Mutations in a minibinder against Ptr2

The target is the archaeal HTH-type transcriptional regulator Ptr2.

Target sequence: MIDEKDLKILEILRENARIPLTDIAEKLGVSESMIRKRVKSLENEGVIKRYTVVVDPAKLGYNSVSFVGLDVEPTHFLDVAIKMTEFPEVKFVATSTGDHMIMTEIWLKDGRALGSFIAEKIGGLEGVQRVCPAVIMEKLKDSCG

Starting binder sequence: SERVILQEFLSLQLRAVRKLPAYFEQAKRFTAEFVEIMEKGDLKGLRSLKRRANAAVKAQAEKAGKMEVFREFKAGLAEIVEKLEREIRSQ

Computed backbone of the complex, before any changes:
Amino acid sequence: MIDEKDLKILEILRENARIPLTDIAEKLGVSESMIRKRVKSLENEGVIKRYTVVVDPAKLGYNSVSFVGLDVEPTHFLDVAIKMTEFPEVKFVATSTGDHMIMTEIWLKDGRALGSFIAEKIGGLEGVQRVCPAVIMEKLKDSCG
Amino acid sequence: SERVILQEFLSLQLRAVRKLPAYFEQAKRFTAEFVEIMEKGDLKGLRSLKRRANAAVKAQAEKAGKMEVFREFKAGLAEIVEKLEREIRSQ
């Protein structure tokens, strides 16, 4: 059972996972030993799934960061959804009840690479009915994960 | 709406397949059946699909030692089937 202290620990870690446990303990008015025990429990229970970093794609040479929505014939949905998770360029894949059945985020070198990826990689997938790219101009908040 | 119901079913199937890869081929067949059931309003077929899909996922979950996956699937499928039954009967 996740309690209020666990939620506060998670909030702090989501903002900065490199924060020392002693700083978390000070913020919450509890011992470092309690924080360490709670964090380990959250990890063991799978509430904390993993630790990762949030990067600036442009500084890594990714100058085309796009949302790409896919409309897929339902009988090919499972094949397409799974295949999309296998491309390293595809950083996010989700199923959706909105305008598109599959929503993705794709990181590529530039717009030419995006066009080629859509035409060659996605276009080769059976059952894809429509591909709707939207180049991301700026991410104002990037804390999902 | 039927579009939302379909998306819920597809998402349920995808969650099961990702945790139980051996279910994948059966999931594809059940998906094709679900689409046909929706198009024809086939209430008897829907009840048959519910039973057969639950049995298939249960069998794979038992083999994999992941019975929690089956319990989640069963609950989700029950909700989806109930929604579709209401949609079909309202037409």
């Amino acid at each position: 059972m996740i309690d209020e202290k666990d939620l506060k620990i998670l909030e702090i870690l989501r903002e900065n996972a490199r924060i020392p446990l002693t700083d978390i303990a000070e913020k919450l008015g509890v011992s470092e030993s309690m924080i360490r025990k709670r964090v380990k429990s959250l990890e063991n229970e799978g509430v904390i799934k993993r630790y990762t970093v949030v990067v600036d794609p442009a500084k890594l040479g990714y100058n085309s960061v796009s949302f790409v929505g896919l409309d897929v014939e339902p009988t090919h949905f499972l094949d397409v959804a799974i295949k999309m998770t296998e491309f390293p360029e595809v950083k996010f894949v989700a199923t959706s009840t909105g305008d598109h059945m599959i929503m993705t985020e794709i990181w590529l070198k530039d717009g030419r690479a995006l066009g080629s990826f859509i035409a060659e990689k996605i276009g080769g997938l059976e059952g894809v009915q429509r591909v709707c790219p939207a180049v991301i101009m700026e991410k104002l908040k990037d804390s999902c994960g | 709406s039927e579009r939302v119901i379909l998306q819920e079913f597809l998402s349920l199937q995808l969650r099961a397949v990702r945790k139980l890869p051996a279910y994948f081929e059966q999931a594809k067949r059940f998906t094709a059946e679900f689409v046909e059931i929706m198009e024809k309003g086939d209430l008897k077929g829907l009840r048959s699909l519910k039973r057969r899909a639950n049995a298939a996922v249960k069998a794979q979950a038992e083999k994999a030692g992941k019975m929690e996956v089956f319990r989640e699937f069963k609950a989700g499928l029950a909700e989806i089937v109930e929604k579709l039954e209401r949609e079909i009967r309202s037409q």

All structures and outcomes here are computed predictions of the binding interface, not measurements.

1. The first round combines R3K, L6S and L14K in binder helix 1. R3 hydrogen-bonds to the backbone of target G98, L6 rests on target P74, and L14 lies against target F77, L78, A81 and I82. The combination is predicted to be very harmful to binding, and the variant cannot be placed reliably on the target. Putting a charged lysine into the nonpolar patch around L14 is a plausible cause, although the other mutations may contribute.

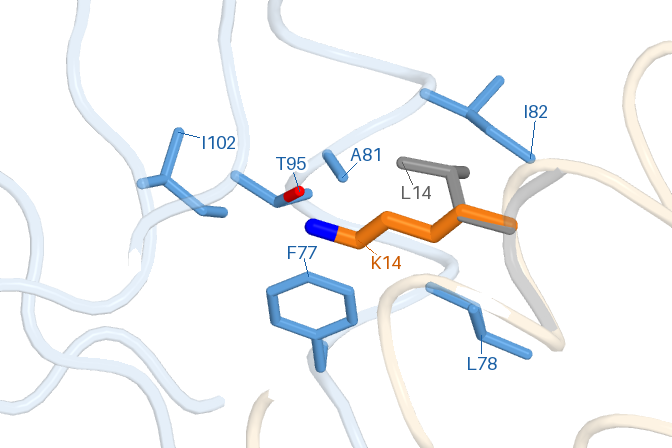
L14K overlaid on the earlier design's pose near target F77, L78, A81 and I82, with the old side chain gray, the new one orange and target residues blue. Here and below, any dashes link polar atoms that lie close in one sampled model; the text follows the consensus of the predictions, so the two can differ.

2. L10F enlarges a helix 1 leucine that contacts target F77. There is reason to expect weaker binding. The phenylalanine reaches target P74 and M101 as well as F77, and binder A32 now meets target T75. These added contacts do not explain the decline, though the rigid ring may fit less comfortably than leucine.

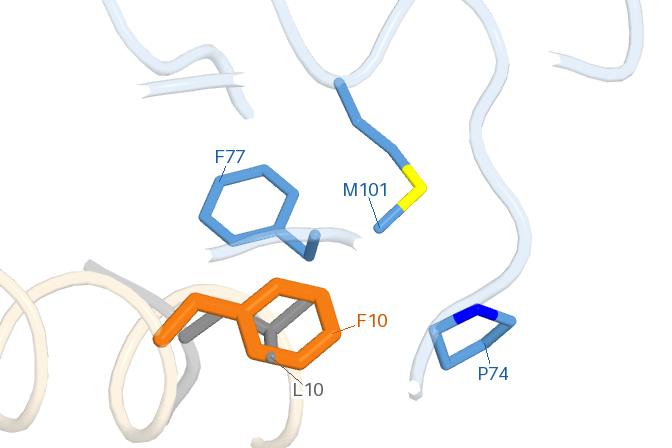
L10F beside target P74, F77 and M101.

3. Q7R replaces a helix 1 glutamine that hydrogen-bonds to the backbone of target S96 and leans on T97. In the prediction, the variant performs on par with the best design so far, which remains the starting sequence. Arginine keeps both contacts, adds hydrogen bonds to the backbone of target G98 and H100, and touches M101. The cost of immobilizing a long, charged side chain may offset these gains.

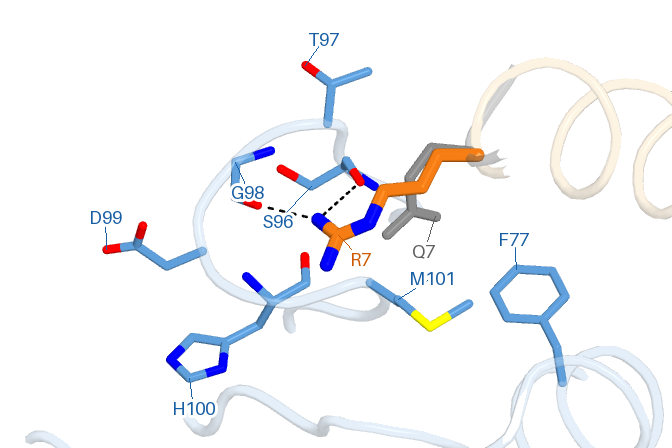
Q7R with target F77 and the stretch from S96 to M101.

4. E39K reverses a charge in helix 2, at a position with no lasting target contact. The computed verdict for binding is no change, and the mutation is not kept. The lysine also stays clear of the target, probably too distant for its charge to matter.

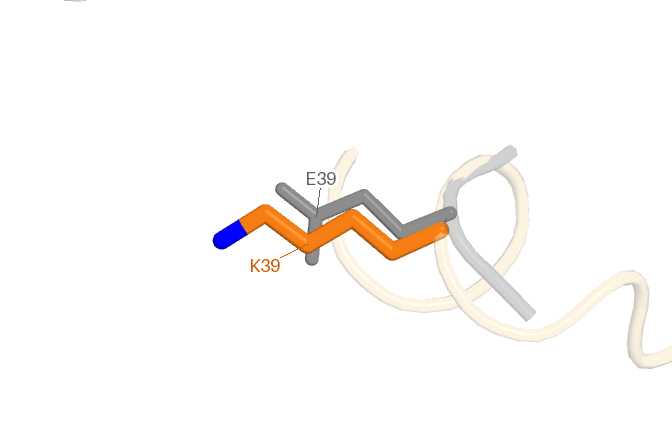
E39K, with no target residue near enough to draw.

5. A27R lengthens a helix 2 alanine that only grazes target L78. The predicted binding outlook is strongly negative, and no dependable model of the complex emerges. Arginine might be expected to pair with the nearby target D79, but the result suggests that this position lacks room for so large a residue.

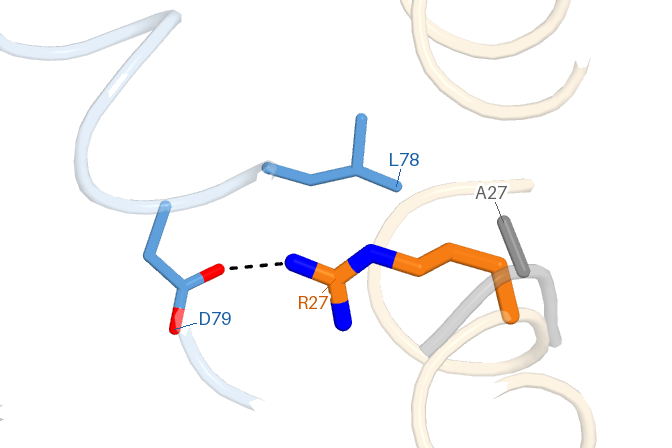
A27R beside target L78 and D79.

6. R3N, V17M and R18S all alter helix 1. R3 bonds to the backbone of target G98, while V17 and R18 brush target I82 and T85, respectively. For modelled binding, the set is highly detrimental. With the binder's placement uncertain, contacts cannot show whether the shorter polar residues or the longer methionine are responsible.

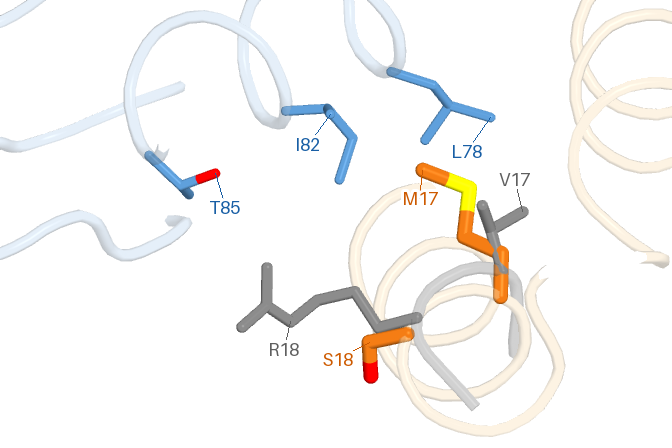
V17M and R18S near target L78, I82 and T85.

7. R3E comes with F24Y and A27Q in helix 2. R3 bonds to target G98, F24 lies across target L78, D79 and I82, and A27 sits at the edge of L78. Binding is expected to weaken, and the bound arrangement is unresolved. Glutamate cannot donate hydrogen bonds from its side chain as arginine does, and glutamine may crowd position 27, but this round isolates neither effect.

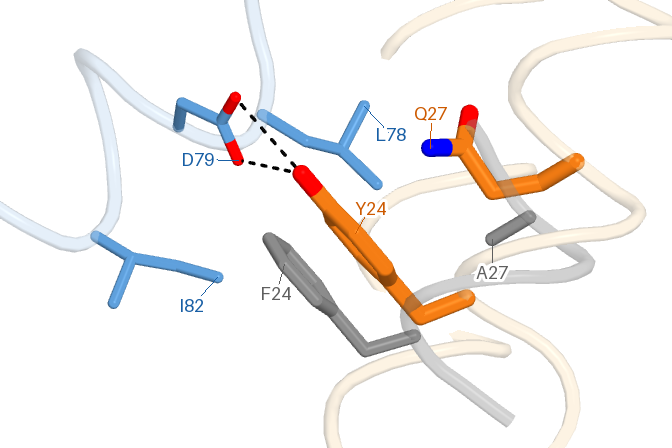
F24Y and A27Q near target L78, D79 and I82.

8. V17L, R18S and T31W change residues that make only light contact with the target: V17 with I82, R18 with T85, and T31, in helix 2, with P74 and L78. The variant is predicted to perform far worse than the best design so far and has no well-defined bound position. Tryptophan may be too bulky for the space beside target P74, although R18S, shared with round 6, is also a suspect.

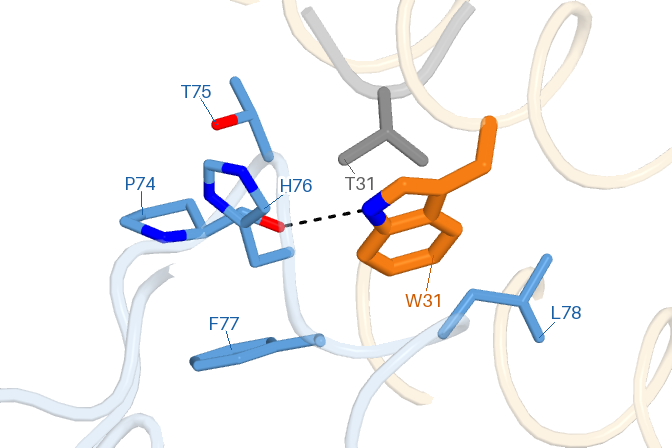
T31W beside target residues P74 through L78.

9. Q7R and F24Y return together with R29A. Q7 engages target S96 and T97, F24 covers target L78, D79 and I82, and R29 in helix 2 has no steady target partner. The computed verdict is unchanged binding, so the starting design stays. R7 bonds to the backbone of target S96 and G98 and contacts T97 and M101. Y24 hydrogen-bonds to target D79 while still touching I82. Tyrosine thus seems tolerated, which points toward R3E or A27Q as the liability in round 7.

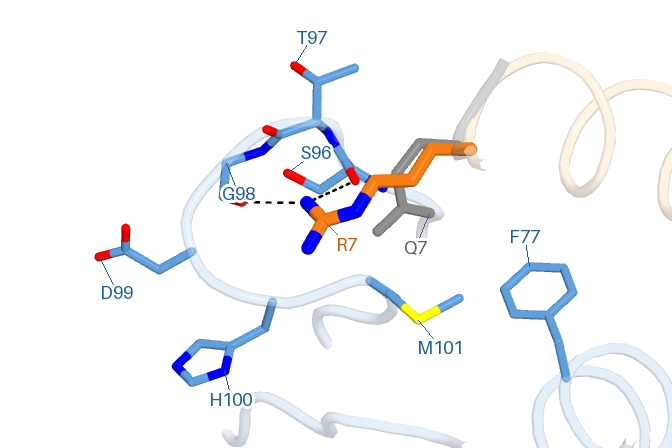
Q7R in the combined variant, with target F77 and S96 through M101.

10. R3P, L10I and V35I alter the binder's contacts with target G98, F77 and P74, respectively. The modelled outlook for binding is very poor, and no reliable complex is found. Proline removes the arginine's hydrogen-bond donors and may disturb the start of helix 1, while isoleucine branches closer to the backbone than leucine and may sit badly on target F77. The individual effects cannot be separated.

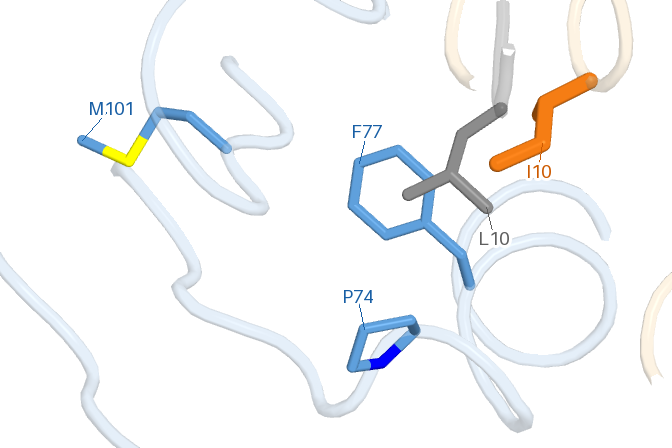
L10I beside target P74, F77 and M101.

11. L10R, R18N and A27L replace the leucine on target F77 and the residues that skim target T85 and L78. The mutations are predicted to harm binding severely, leaving the binder's position in doubt. Likely causes include a charge buried against target F77 and, once again, extra bulk at binder position 27.

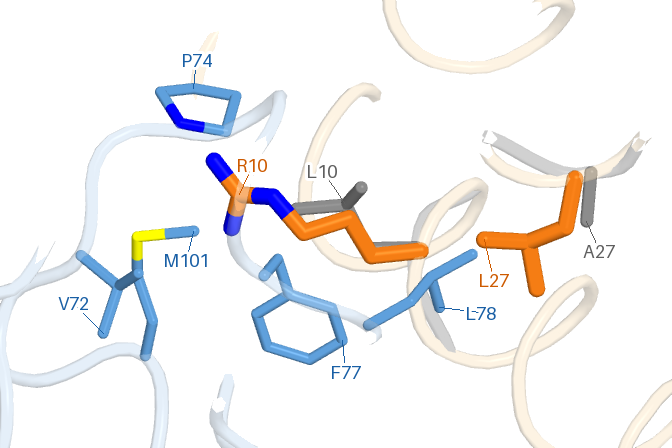
L10R and A27L overlaid on the earlier design's pose, near target P74, F77, L78 and M101.

12. Q13N, F24Y and T31I surround target L78. Q13 presses on it from helix 1, F24 contacts it along with D79 and I82, and T31 lightly touches it and P74. There is reason to expect much stronger binding, and this variant becomes the best design so far. I31 packs against target P74 and L78, Y24 keeps L78 and hydrogen-bonds to D79, and N13 largely withdraws from L78. Binder V4 also gains contact with target T97. Isoleucine plausibly fills a nonpolar gap that threonine leaves open and tryptophan would overfill, but the gain can be credited only to the mutations as a group.

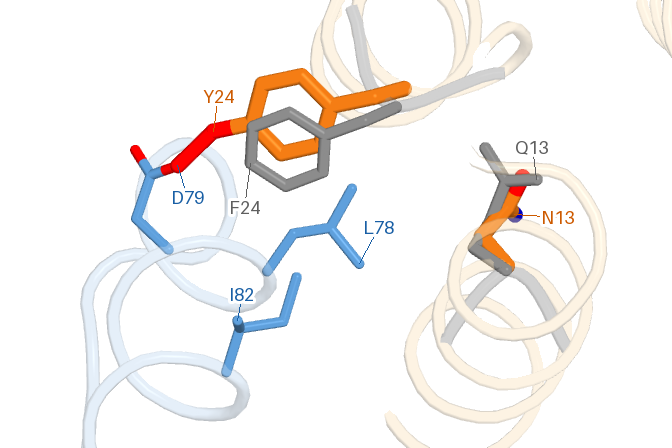
F24Y and Q13N near target L78, D79 and I82.

13. S90A removes a hydroxyl in helix 4, where the serine makes no persistent target contact. The variant's predicted performance matches that of the best design so far, and it is set aside. Alanine is equally uninvolved in the interface, which probably accounts for the result.

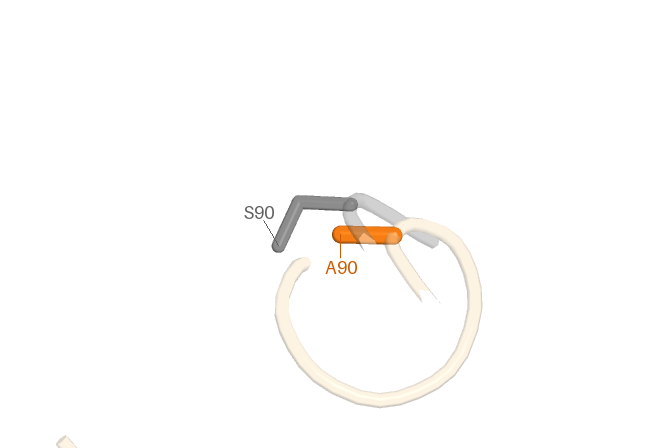
S90A, with no target residue within drawing range.

14. S11T adds a methyl group to the helix 1 serine that hydrogen-bonds to T95, on a target strand. The computed verdict is improved binding, and the mutation is carried forward. T11 preserves that bond. Elsewhere, binder R3 gains a hydrogen bond to the backbone of target T97, and Q7 settles against target S96 and bonds to the backbone of M101. The branched threonine may hold its hydroxyl more firmly and seat the helix better along the target loop.

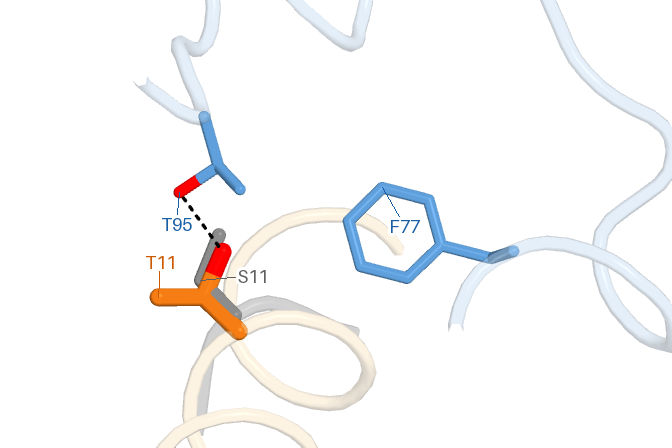
S11T beside target F77 and T95.

15. Q7V, L14Y and V17F all fall in helix 1. Q7 bonds to the backbone of target S96 and M101, L14 contacts target F77, L78, A81 and I82, and V17 grazes L78 and I82. The predicted binding outlook is negative. V7 touches target T97 but makes none of the glutamine's hydrogen bonds, Y14 retains only L78 and A81, and binder R3 loses its bond to T97. New packing of F17 on target I82 and of binder L6 on target P74 apparently fails to compensate.

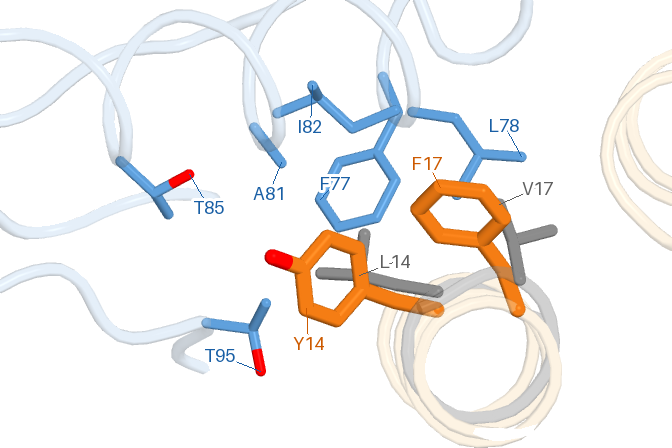
L14Y and V17F near target F77, L78, A81 and I82.

16. A22G trims a helix 2 alanine that has no regular contact with the target. For predicted binding, the mutation is inconsequential, and it is not adopted. Glycine forms no steady contact either, and any added flexibility seems not to affect the interface.

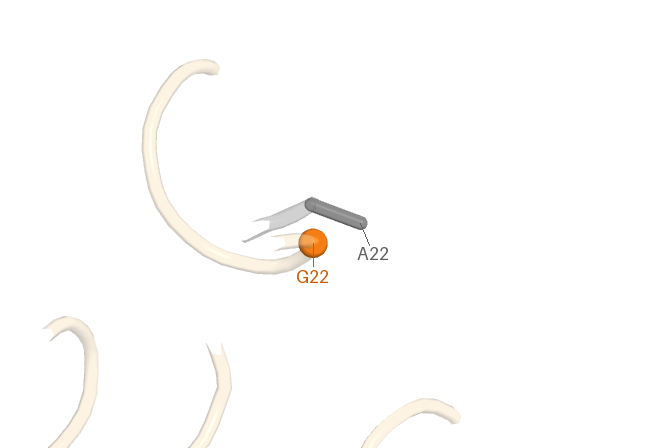
A22G, with no target residue close enough to show.

17. R3L, L14E and A32L span helices 1 and 2. R3 bonds to the backbone of target T97, G98 and D99, L14 occupies the target's nonpolar helical patch, and A32 just reaches target T75. Binding is expected to be much weaker, and the models give no trustworthy placement. As in round 1, a charge at position 14 is a likely cause, though leucine at position 3 also cannot form the arginine's side-chain hydrogen bonds.

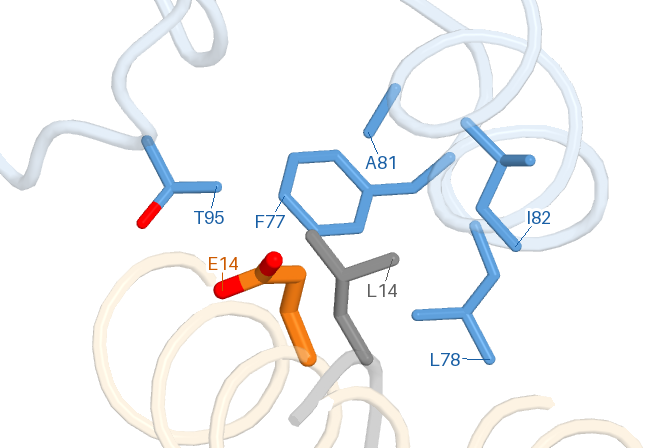
L14E near target F77, L78, A81, I82 and T95.

18. K40R in helix 2 joins V81A and E82A in helix 4, and none of the original residues consistently touches the target. The variant is computed to perform about as well as the best design so far, which is retained. The replacements also lie outside the interface, presumably leaving it undisturbed.

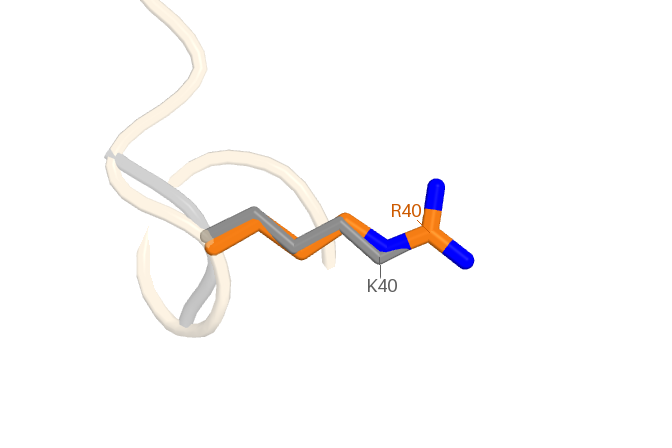
K40R, with no target residue near enough to appear.

19. K44R exchanges one positive residue for another in helix 3, at a site without stable target contact. The predicted verdict is no change in binding, and lysine is kept. Arginine likewise does not engage the target, so this conservative swap probably has little to act on.

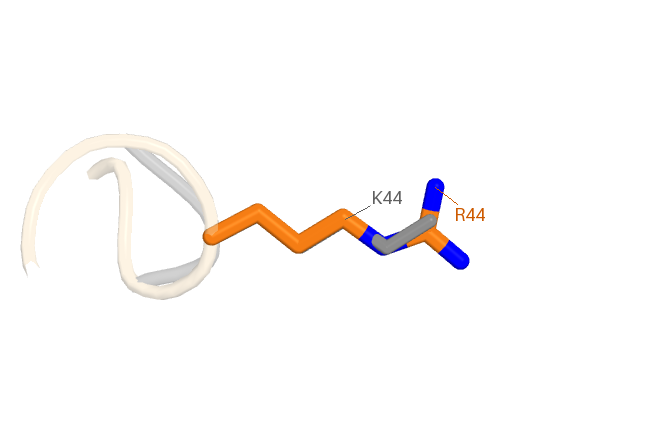
K44R, with no target residue close enough to include.

The best design overall is the one from round 14. It carries S11T, Q13N, F24Y and T31I and is predicted to bind far better than the starting design, with a confidently modelled interface.

Final binder sequence: SERVILQEFLTLNLRAVRKLPAYYEQAKRFIAEFVEIMEKGDLKGLRSLKRRANAAVKAQAEKAGKMEVFREFKAGLAEIVEKLEREIRSQ

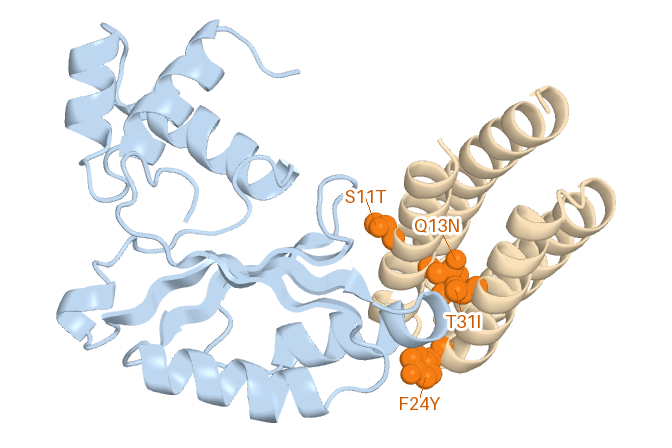
The final complex, with the target pale blue, the binder pale orange and side chains that differ from the start as orange spheres.

The predictions favor a binder that covers the target's nonpolar helical patch with medium-sized aliphatic side chains: L10 on target F77, L14 on F77, L78, A81 and I82, I31 on P74 and L78, and V35 on P74. At the edge of this patch, binder Y24 offers a hydrogen bond to target D79, although its benefit appears only alongside N13 and I31.

Along the target's neighboring strands and loop, the predictions favor polar partners. Binder R3 bonds to the backbone of target T97, G98 and D99, Q7 to the backbone of S96 and M101, and T11 to T95, where threonine outperforms serine. Binder V4 adds packing against target T97.

The predictions disfavor phenylalanine at binder position 10 and arginine in place of the small A27. Less directly, because the evidence comes from combined mutations, they argue against charges at positions 10 and 14, large aromatic rings at 14 and 31, replacing R3 or R18, and making position 7 nonpolar. Extra contacts alone do not ensure better predicted binding, and the mutations tried away from the interface leave it essentially unchanged.